# Side-chain replacements in an antibody Fv directed at HPr

The target is the bacterial phosphocarrier protein HPr: MKEFKYVVTDNEGIHARPAGELVKLVKGFESTISIEKEGKKVDCRKLLALMGLGVKKGHEVTFTIEGADEEAAYEAVSKFMQENL

The starting Fv, numbered sequentially along its heavy (H:) and light (L:) chains, is: VH: QVQLVQSGAEVKKPGASVKVSCKASGYTFTSDIAHWVRQAPGQGLEWMGYIVPDTGNTKYNEKFKGKATMTSDTSASTAYMELSSLRSDDTAVYYCARGFVTEDSSRFYWGQGTTVTVSS VL: DIVMTQSPSTLSASVGDRVTITCKASQSVDDDLAWYQQKPGKAPKLLISDATTLQSGVPSRFSGSGSGTEFTLTISSLQPDDFATYFCQQYDTEYLTFGQGTKLEIK

Computed backbone of the complex, before any changes:
Amino acid sequence: MKEFKYVVTDNEGIHARPAGELVKLVKGFESTISIEKEGKKVDCRKLLALMGLGVKKGHEVTFTIEGADEEAAYEAVSKFMQENL
Amino acid sequence: QVQLVQSGAEVKKPGASVKVSCKASGYTFTSDIAHWVRQAPGQGLEWMGYIVPDTGNTKYNEKFKGKATMTSDTSASTAYMELSSLRSDDTAVYYCARGFVTEDSSRFYWGQGTTVTVSS
Amino acid sequence: DIVMTQSPSTLSASVGDRVTITCKASQSVDDDLAWYQQKPGKAPKLLISDATTLQSGVPSRFSGSGSGTEFTLTISSLQPDDFATYFCQQYDTEYLTFGQGTKLEIK
Repeated sequence: MKEFKYVVTDNEGIHARPAGELVKLVKGFESTISIEKEGKKVDCRKLLALMGLGVKKGHEVTFTIEGADEEAAYEAVSKFMQENL
Repeated sequence: QVQLVQSGAEVKKPGASVKVSCKASGYTFTSDIAHWVRQAPGQGLEWMGYIVPDTGNTKYNEKFKGKATMTSDTSASTAYMELSSLRSDDTAVYYCARGFVTEDSSRFYWGQGTTVTVSS
Repeated sequence: DIVMTQSPSTLSASVGDRVTITCKASQSVDDDLAWYQQKPGKAPKLLISDATTLQSGVPSRFSGSGSGTEFTLTISSLQPDDFATYFCQQYDTEYLTFGQGTKLEIK
């Protein structure tokens, strides 16, 4: 299991376009990838769940990644967040 | 227990508008997406759009863009949908639904529906 | 838009029969597929989410299978309470779409 926290810097938060790109990225891995905000945890493969979190600039999110390819998924998701959000 | 209680049936003339309400209880209203779904008499289900109450962000089915306006009042835990310039083919049951944001599974909870009848 | 096509549109069957209803997506929706049951004058009831996950309180005679573009709802032994209309729905994109419905009637 891999875990990391990230404070969102994008002025629009996790909005539709980057949310769709994150979901597409996550679907490329076999690992279970979850995102949590303020105690609410959702599956990153599910676009509407991700949108429903309502993550805004300055919110801290926690990713939990578990599976056979978790190391690769961790590196890809953390890089995606740093570069896009 | 999750409940979505919608406003009562409406009878309107062509050209009027109507605002349907959907009051949520049994969950944190800002923690989920509110959807609207239409069912015309004898027809299937047609997704109209959603609102994210926490941010106010909306997405509309293009068919209803300009027809429907979705808003929410987070202090009242209530979603609203206003239909403008009503025509007879807007006669339908309109459902609100909470959905696809759960901790372990996707789940779509439905309101009881609001019948809107548009007749001259 | 992702078009969801159900077959058959109407299905006649007897109590005790095994029935299947299929749903075909115009493009892959992975496992982001739900099945609903609707009775006249009532809101739809969720039966299956994520293609295969049976919802709490739904009888085990209901099951879902498939992924990608083809999905099946199966009722292993029909009961009188199962005569209704059934819908599939994809939620792989933020632009949700429903199948046109399958009316399950008593023979």

All structures and binding effects described here, however plausible, are computed predictions rather than measurements.

## H:F29S + H:D54S

In the starting design, which serves as the first reference, H:Phe29 has no stable contact with HPr, while H:Asp54 forms salt bridges with the target's Lys37 and Lys56 (target residues carry no prefix). Relative to the reference, the mutant is predicted to favor complex formation, and it becomes the new reference. H:Ser29 grazes Lys40, H:Ser54 makes a backbone hydrogen bond to Lys56, and H:Tyr50 gains contact with Met51. Since salt bridges are lost, the contacts do not readily explain the gain.

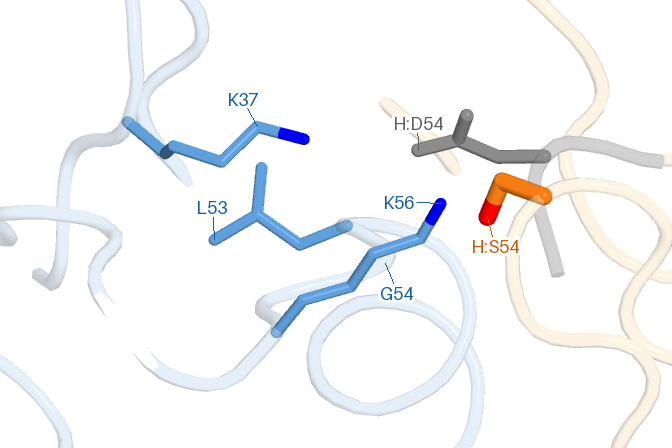
H:D54S beside Lys37, Gly54 and Lys56, with the old side chain gray, the new one orange and target residues blue. Throughout, dashed lines are the polar contacts of just the one model drawn; some don't hold up in repeat predictions, and the text doesn't count them.

## H:V52I + L:D31K

H:Val52 lightly touches Met51, and L:Asp31 pairs with Lys46. Swapping in these replacements is expected to leave an about equally good binder, so the reference stands. H:Ile52 rests against Met51, whereas L:Lys31 makes no lasting contact. Better packing may offset the lost salt bridge, or the other aspartates around Lys46 may suffice.

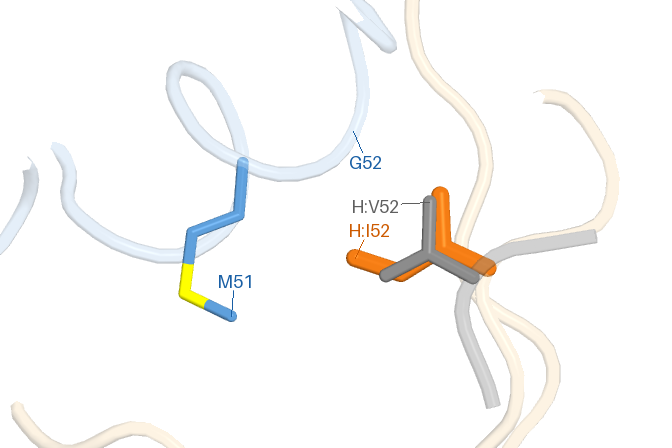
H:V52I beside the target's Met51 and Gly52.

## H:D32Q + H:Y50I

H:Asp32 just reaches Gly52, and H:Tyr50 lies against Met51. If these replacements are applied, predicted binding goes down, and neither is kept. H:Gln32 behaves like the aspartate, but H:Ile50 leaves Met51 and only brushes Leu48. The salt bridge from L:Asp50 to Lys46 also disappears. An aromatic ring plausibly covers the methionine better than a shorter, branched side chain does.

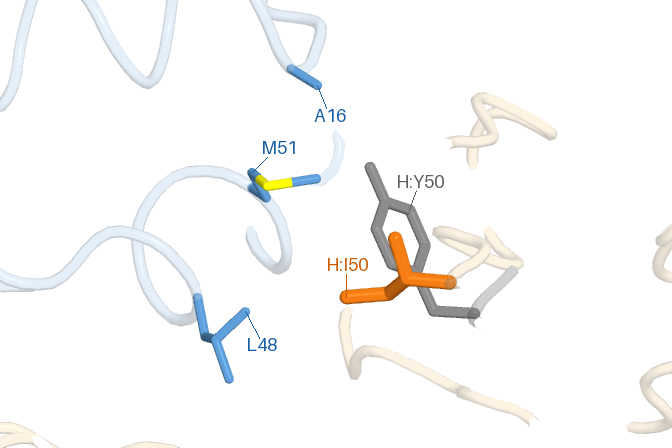
H:Y50I with the target's Ala16, Leu48 and Met51.

## L:D50S + L:Y91L

L:Asp50 forms a salt bridge with Lys46, and L:Tyr91 skims Leu48. The modelled interaction loses strength against the reference, which is retained. L:Leu91 packs more closely against Leu48, but L:Ser50 keeps only a faint contact with Lys46. The added nonpolar contact may not repay the loss of the charge pair.

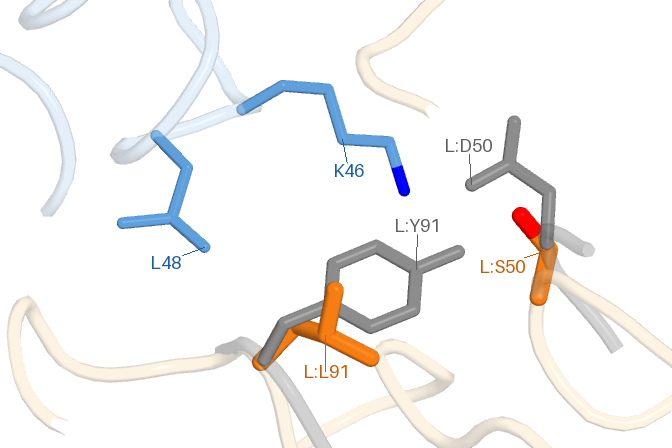
L:D50S + L:Y91L near the target's Lys46 and Leu48.

## H:Y50F + H:S54D

H:Tyr50 covers Met51, and H:Ser54 has its backbone hydrogen bond to Lys56. In the prediction, this pair seems to disfavor complex formation and is set aside. H:Phe50 and H:Asp54 preserve both interactions, so the cause is unclear. The missing tyrosine hydroxyl could matter, as could the cost of stripping water from a carboxylate that finds no salt bridge.

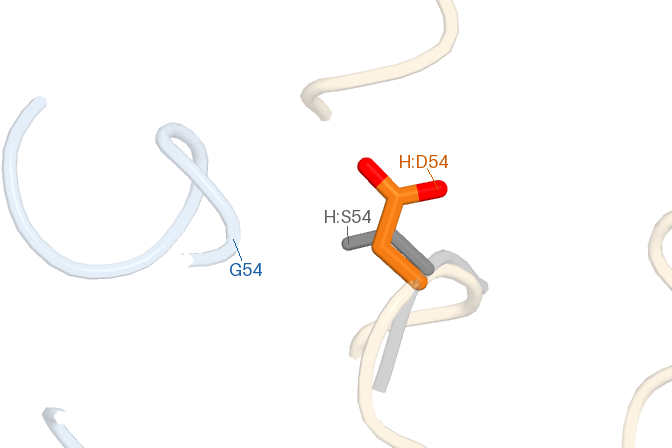
H:S54D beside the target's Gly54.

## H:I33L + L:Y91I

H:Ile33 spans Leu48, Met51 and Gly52, while L:Tyr91 sits at the edge of Leu48. Swapping in the pair is predicted to give a far weaker binder, and the reference stays. H:Leu33 retains only Leu48, which L:Ile91 also meets. Leucine and isoleucine differ only in branching, which suggests that shape matters here beyond hydrophobicity, although removing the tyrosine ring may also contribute.

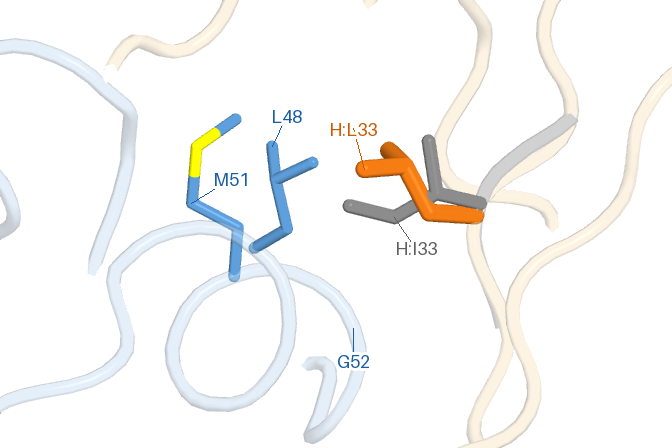
H:I33L with the target's Leu48, Met51 and Gly52.

## H:S29F + H:N57T

H:Ser29 has a marginal contact with Lys40, as H:Asn57 has with Glu12 and His15. With these replacements, computed binding falls sharply, and both are dropped. Neither new residue holds a contact, and H:Arg98 now lies near the similarly charged Lys40. Phenylalanine may shift the surrounding loops unfavorably, in agreement with the first mutant, but neither comparison isolates it.

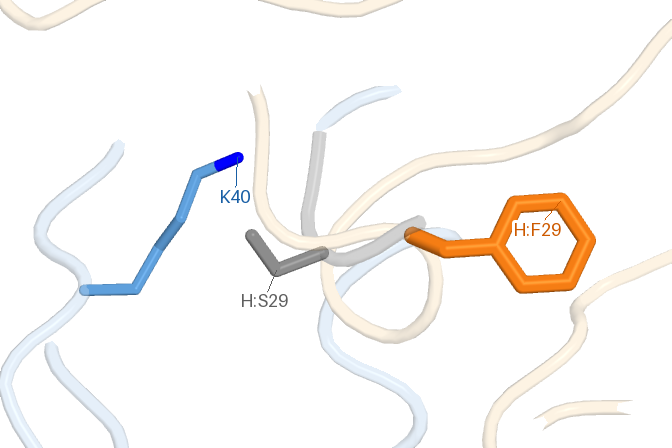
H:S29F near the target's Lys40.

## H:T55W + H:F100W

H:Thr55 rests on Gly54 and Lys56, whereas H:Phe100 has no persistent partner in this reference. The mutant's interaction is predicted to lose strength, so it is not adopted. H:Trp55 spreads over Glu12, Gly13, Val55 and Lys56, and H:Trp100 remains unengaged. A broader footprint need not be a better fit, and these target loops may accommodate a small residue more easily.

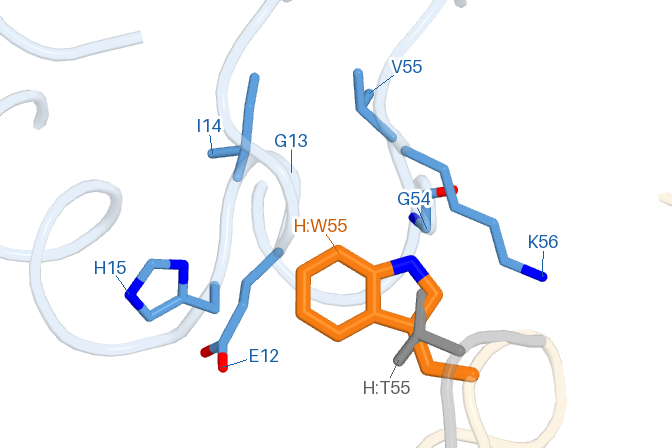
H:T55W among the target's Glu12, Gly13, Gly54, Val55 and Lys56.

## H:S54E + H:V101S

H:Ser54 makes a backbone hydrogen bond to Lys56, and H:Val101 leans on Lys40. Relative to the reference, the pair is predicted to favor complex formation, and both replacements are carried forward. H:Glu54 keeps the hydrogen bond, contacts Gly54 and forms salt bridges with Lys37 and Lys40. H:Ser101 settles against Ala49, whose backbone gains a hydrogen bond from H:Ser31. Glutamate's extra methylene may reach the lysines more comfortably than aspartate can, though the rearrangement around Ala49 could matter as much.

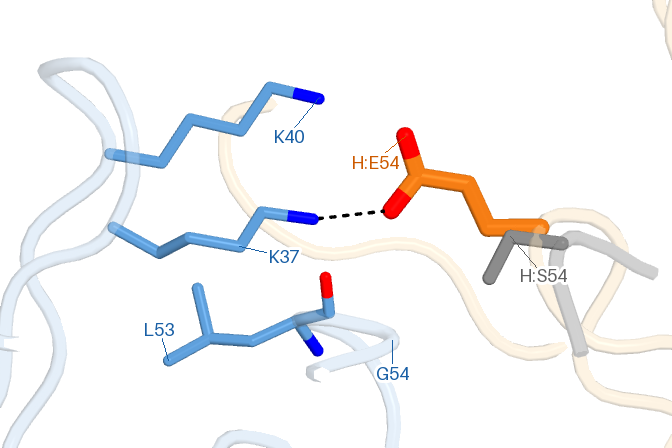
H:S54E with the target's Lys37, Lys40, Leu53 and Gly54.

## H:E103R + L:E94L

In the new reference, H:Glu103 hydrogen-bonds to Ser34 and holds Lys41 through a salt bridge, packing and a bond between backbones. L:Glu94 lies against Met51. Swapping in these replacements is expected to leave a much weaker binder, and the reference is unchanged. H:Arg103 touches Ser34 but brings positive charge close to Lys41. L:Leu94 contacts Ala16, Leu47 and Met51, while H:Tyr50 loses Met51. Charge repulsion is a likely cause, perhaps compounded by disturbed packing around the methionine.

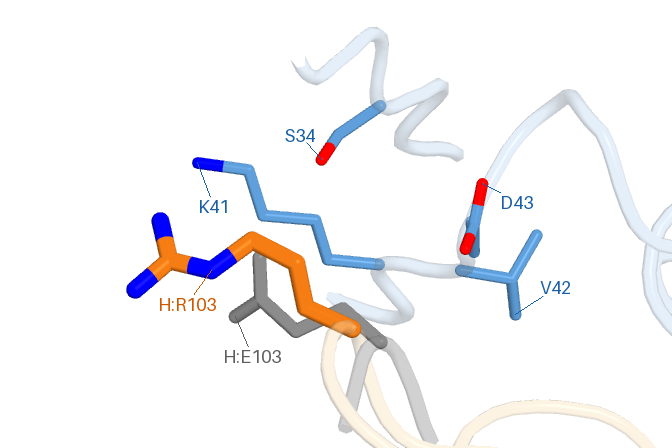
H:E103R near the target's Ser34, Lys41, Val42 and Asp43.

## H:S31M + L:E94V

H:Ser31 fits against Ala49 and Gly52 and hydrogen-bonds to the Ala49 backbone, while L:Glu94 contacts Met51. If the pair is applied, predicted binding drops steeply, so it is discarded. H:Met31 lies instead against Lys37, Lys40 and Leu53, and L:Val94 trades Met51 for Leu47. Methionine probably cannot replace a small hydroxyl group close to the target backbone. However, both mutants lacking L:Glu94 fare badly, so that loss may share the blame.

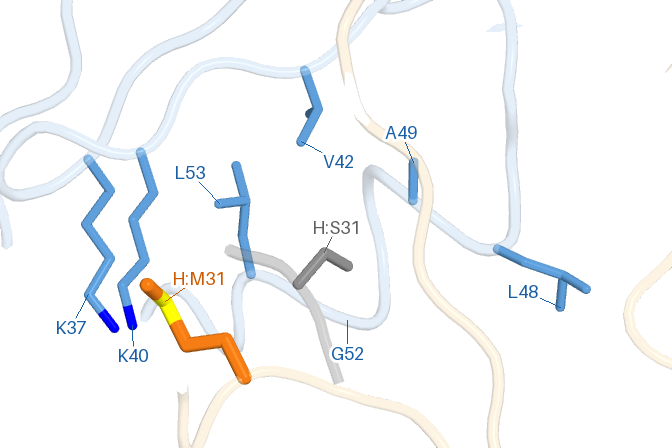
H:S31M with the target's Lys37, Lys40, Ala49, Gly52 and Leu53.

## H:T30W + H:G99L

H:Thr30 grazes Lys40, and H:Gly99 makes no regular contact. The modelled interaction gains strength, and this mutant becomes the reference. H:Trp30 still only grazes Lys40, but H:Leu99 now meets Leu48 and H:Val52 gains Gly52. Burying more of the nonpolar helix surface is a plausible reason, though an indirect effect of the tryptophan cannot be excluded.

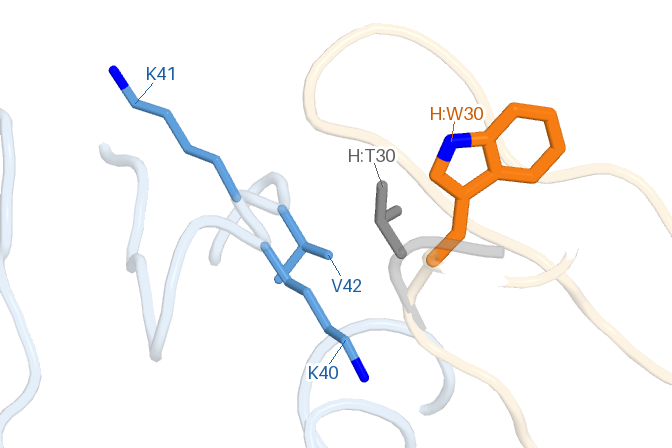
H:T30W near the target's Lys40, Lys41 and Val42.

## H:E103Q + H:F108I

H:Glu103 engages Lys41 through both charge and backbone, and H:Phe108 lightly touches Leu48. These replacements are computed to disfavor complex formation and are not retained. H:Gln103 keeps the backbone bond and contacts Lys41 and Val42 but forms no salt bridge, while H:Ile108 loses touch with HPr. Because glutamine nearly matches glutamate in shape, the result points, as arginine did, to a role for the negative charge, though the lost ring may also count.

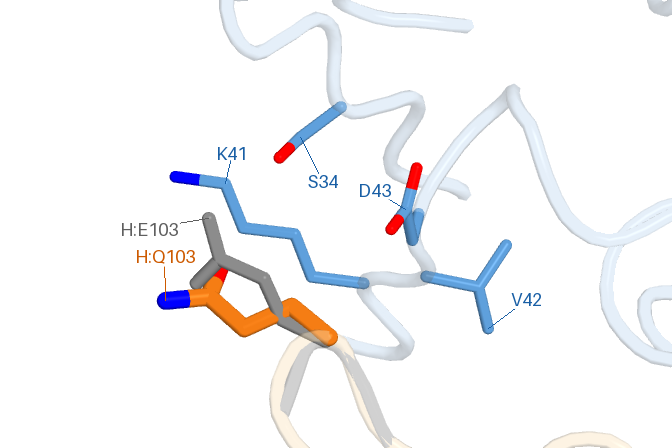
H:E103Q beside the target's Ser34, Lys41 and Val42.

## L:Y91H + L:L96P

L:Tyr91 and L:Leu96 both lie at the fringe of Leu48. Swapping in histidine and proline is predicted to leave a far weaker binder, so the reference holds. The faint Leu48 contacts persist, but H:Val52 loses Met51 and Gly52, and L:Asp50 loses its salt bridge to Lys46. The damage seems indirect: proline may distort the loop, or the tyrosine may normally brace its neighbors.

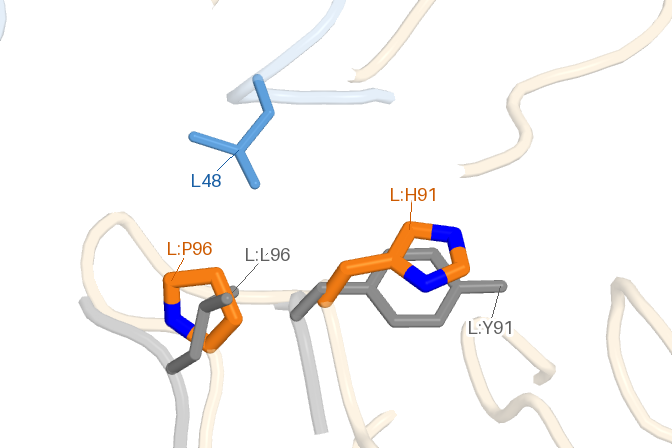
L:Y91H + L:L96P around the target's Leu48.

## H:S101T + H:T102N

H:Ser101 sits against Ala49, and H:Thr102 skims Lys41, Val42 and Asp43. With both replacements applied, predicted binding stays essentially flat, and the reference is kept. H:Thr101 adds contact with Val42, H:Asn102 disengages, and H:Glu103 loses its backbone bond and packing with Lys41. The gains and losses may simply cancel.

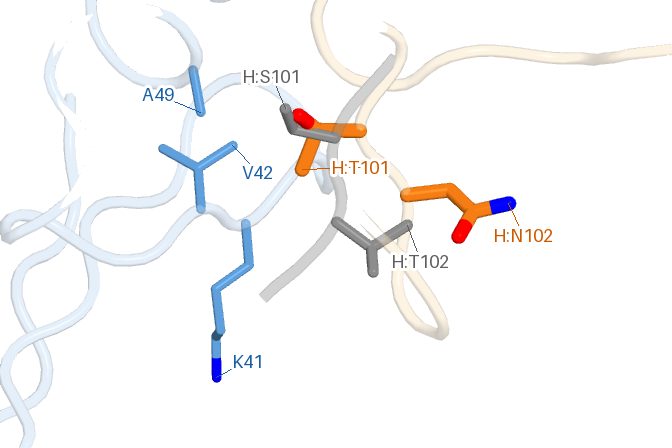
H:S101T + H:T102N with the target's Lys41, Val42 and Ala49.

## H:T55Y + H:F108L

H:Thr55 contacts Gly54 and Lys56, and H:Phe108 borders Leu48. The computed interaction loses a great deal of strength against the reference, which remains in place. H:Tyr55 keeps the threonine's partners and hydrogen-bonds to the Glu12 backbone, while H:Leu108 has no stable contact. Elsewhere, packing is lost between H:Ser31 and Leu53 and between H:Val52 and Met51. Bulk at H:55 may unseat nearby residues, although both mutants lacking H:Phe108 also fall behind.

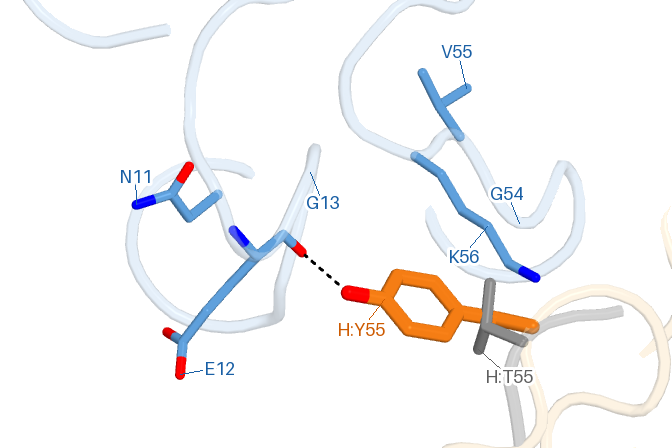
H:T55Y among the target's Glu12, Gly13, Gly54 and Lys56.

## H:S31Q + H:S106M

H:Ser31 now hydrogen-bonds to the backbones of Ala49 and Leu53 and nestles against Gly52 and Leu53, while H:Ser106 just reaches Ala49. Relative to the reference, the pair is predicted to disfavor complex formation and is left out. H:Met106 contacts Lys46, Leu48 and Ala49, but H:Gln31 merely brushes Gly52, and the backbone bond between H:Asp32 and Gly52 is lost. Like methionine, glutamine appears too long for the serine's niche.

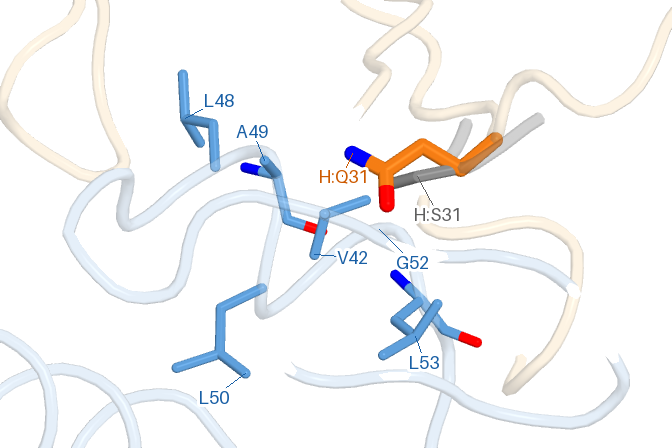
H:S31Q beside the target's Ala49, Gly52 and Leu53.

## H:L99N + L:D32S

H:Leu99 rests against Leu48, and L:Asp32 pairs with Lys46. The mutant's predicted interaction keeps roughly the strength of the reference and does not displace it. H:Asn99 only skims Leu48 and Ala49, and L:Ser32 scarcely reaches Lys46. New packing of H:Phe108 against Leu48 and H:Ile33 against Met51 may compensate, so neither original side chain appears indispensable.

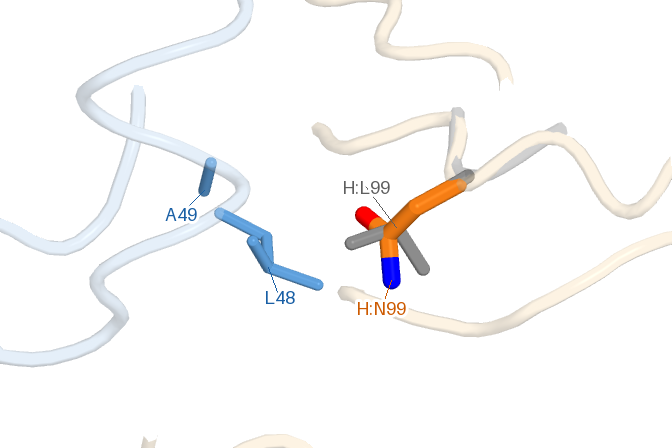
H:L99N near the target's Leu48 and Ala49.

## The design with H:F29S + H:T30W + H:D54E + H:G99L + H:V101S

The best design of the series is predicted to bind far better than the start, and its interface is modelled with confidence. Its sequence is: VH: QVQLVQSGAEVKKPGASVKVSCKASGYTSWSDIAHWVRQAPGQGLEWMGYIVPETGNTKYNEKFKGKATMTSDTSASTAYMELSSLRSDDTAVYYCARLFSTEDSSRFYWGQGTTVTVSS VL: DIVMTQSPSTLSASVGDRVTITCKASQSVDDDLAWYQQKPGKAPKLLISDATTLQSGVPSRFSGSGSGTEFTLTISSLQPDDFATYFCQQYDTEYLTFGQGTKLEIK

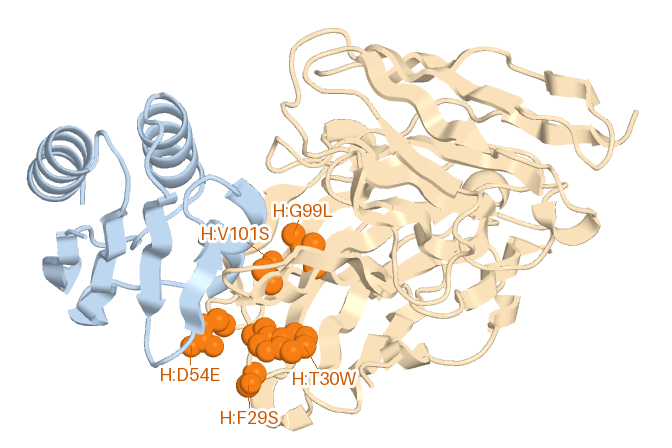
The final complex, with HPr pale blue, the Fv pale orange and the side chains that differ from the start as orange spheres.

The predictions favor a binder that covers the helical patch from Leu48 to Leu53 and meets the surrounding lysines with acidic residues. Because the replacements come in pairs, preferences at single positions remain inferences. H:Ile33, H:His35 and H:Leu99 cover Leu48, while H:Tyr50, H:Val52 and L:Glu94 surround Met51. Small side chains suit the places where the target backbone comes close: serine at H:31, serine or threonine at H:101, and threonine at H:55. Serine is also favored over phenylalanine at H:29.

At the rim, the favored arrangement pairs H:Glu54 with Lys37, H:Glu103 with Lys41 and L:Asp50 with Lys46. L:Asp31 and L:Asp32 also meet Lys46, but each seems dispensable, and the pairing of L:Asp30 and L:Asp92 with Lys27 is untested. The predictions argue against long side chains at H:31, large aromatics at H:55 and a neutral or positive residue at H:103. They also disfavor nonpolar substitutes for L:Glu94 and the replacement of H:Tyr50, H:Phe108 or L:Tyr91, even where the substitute touches more of HPr.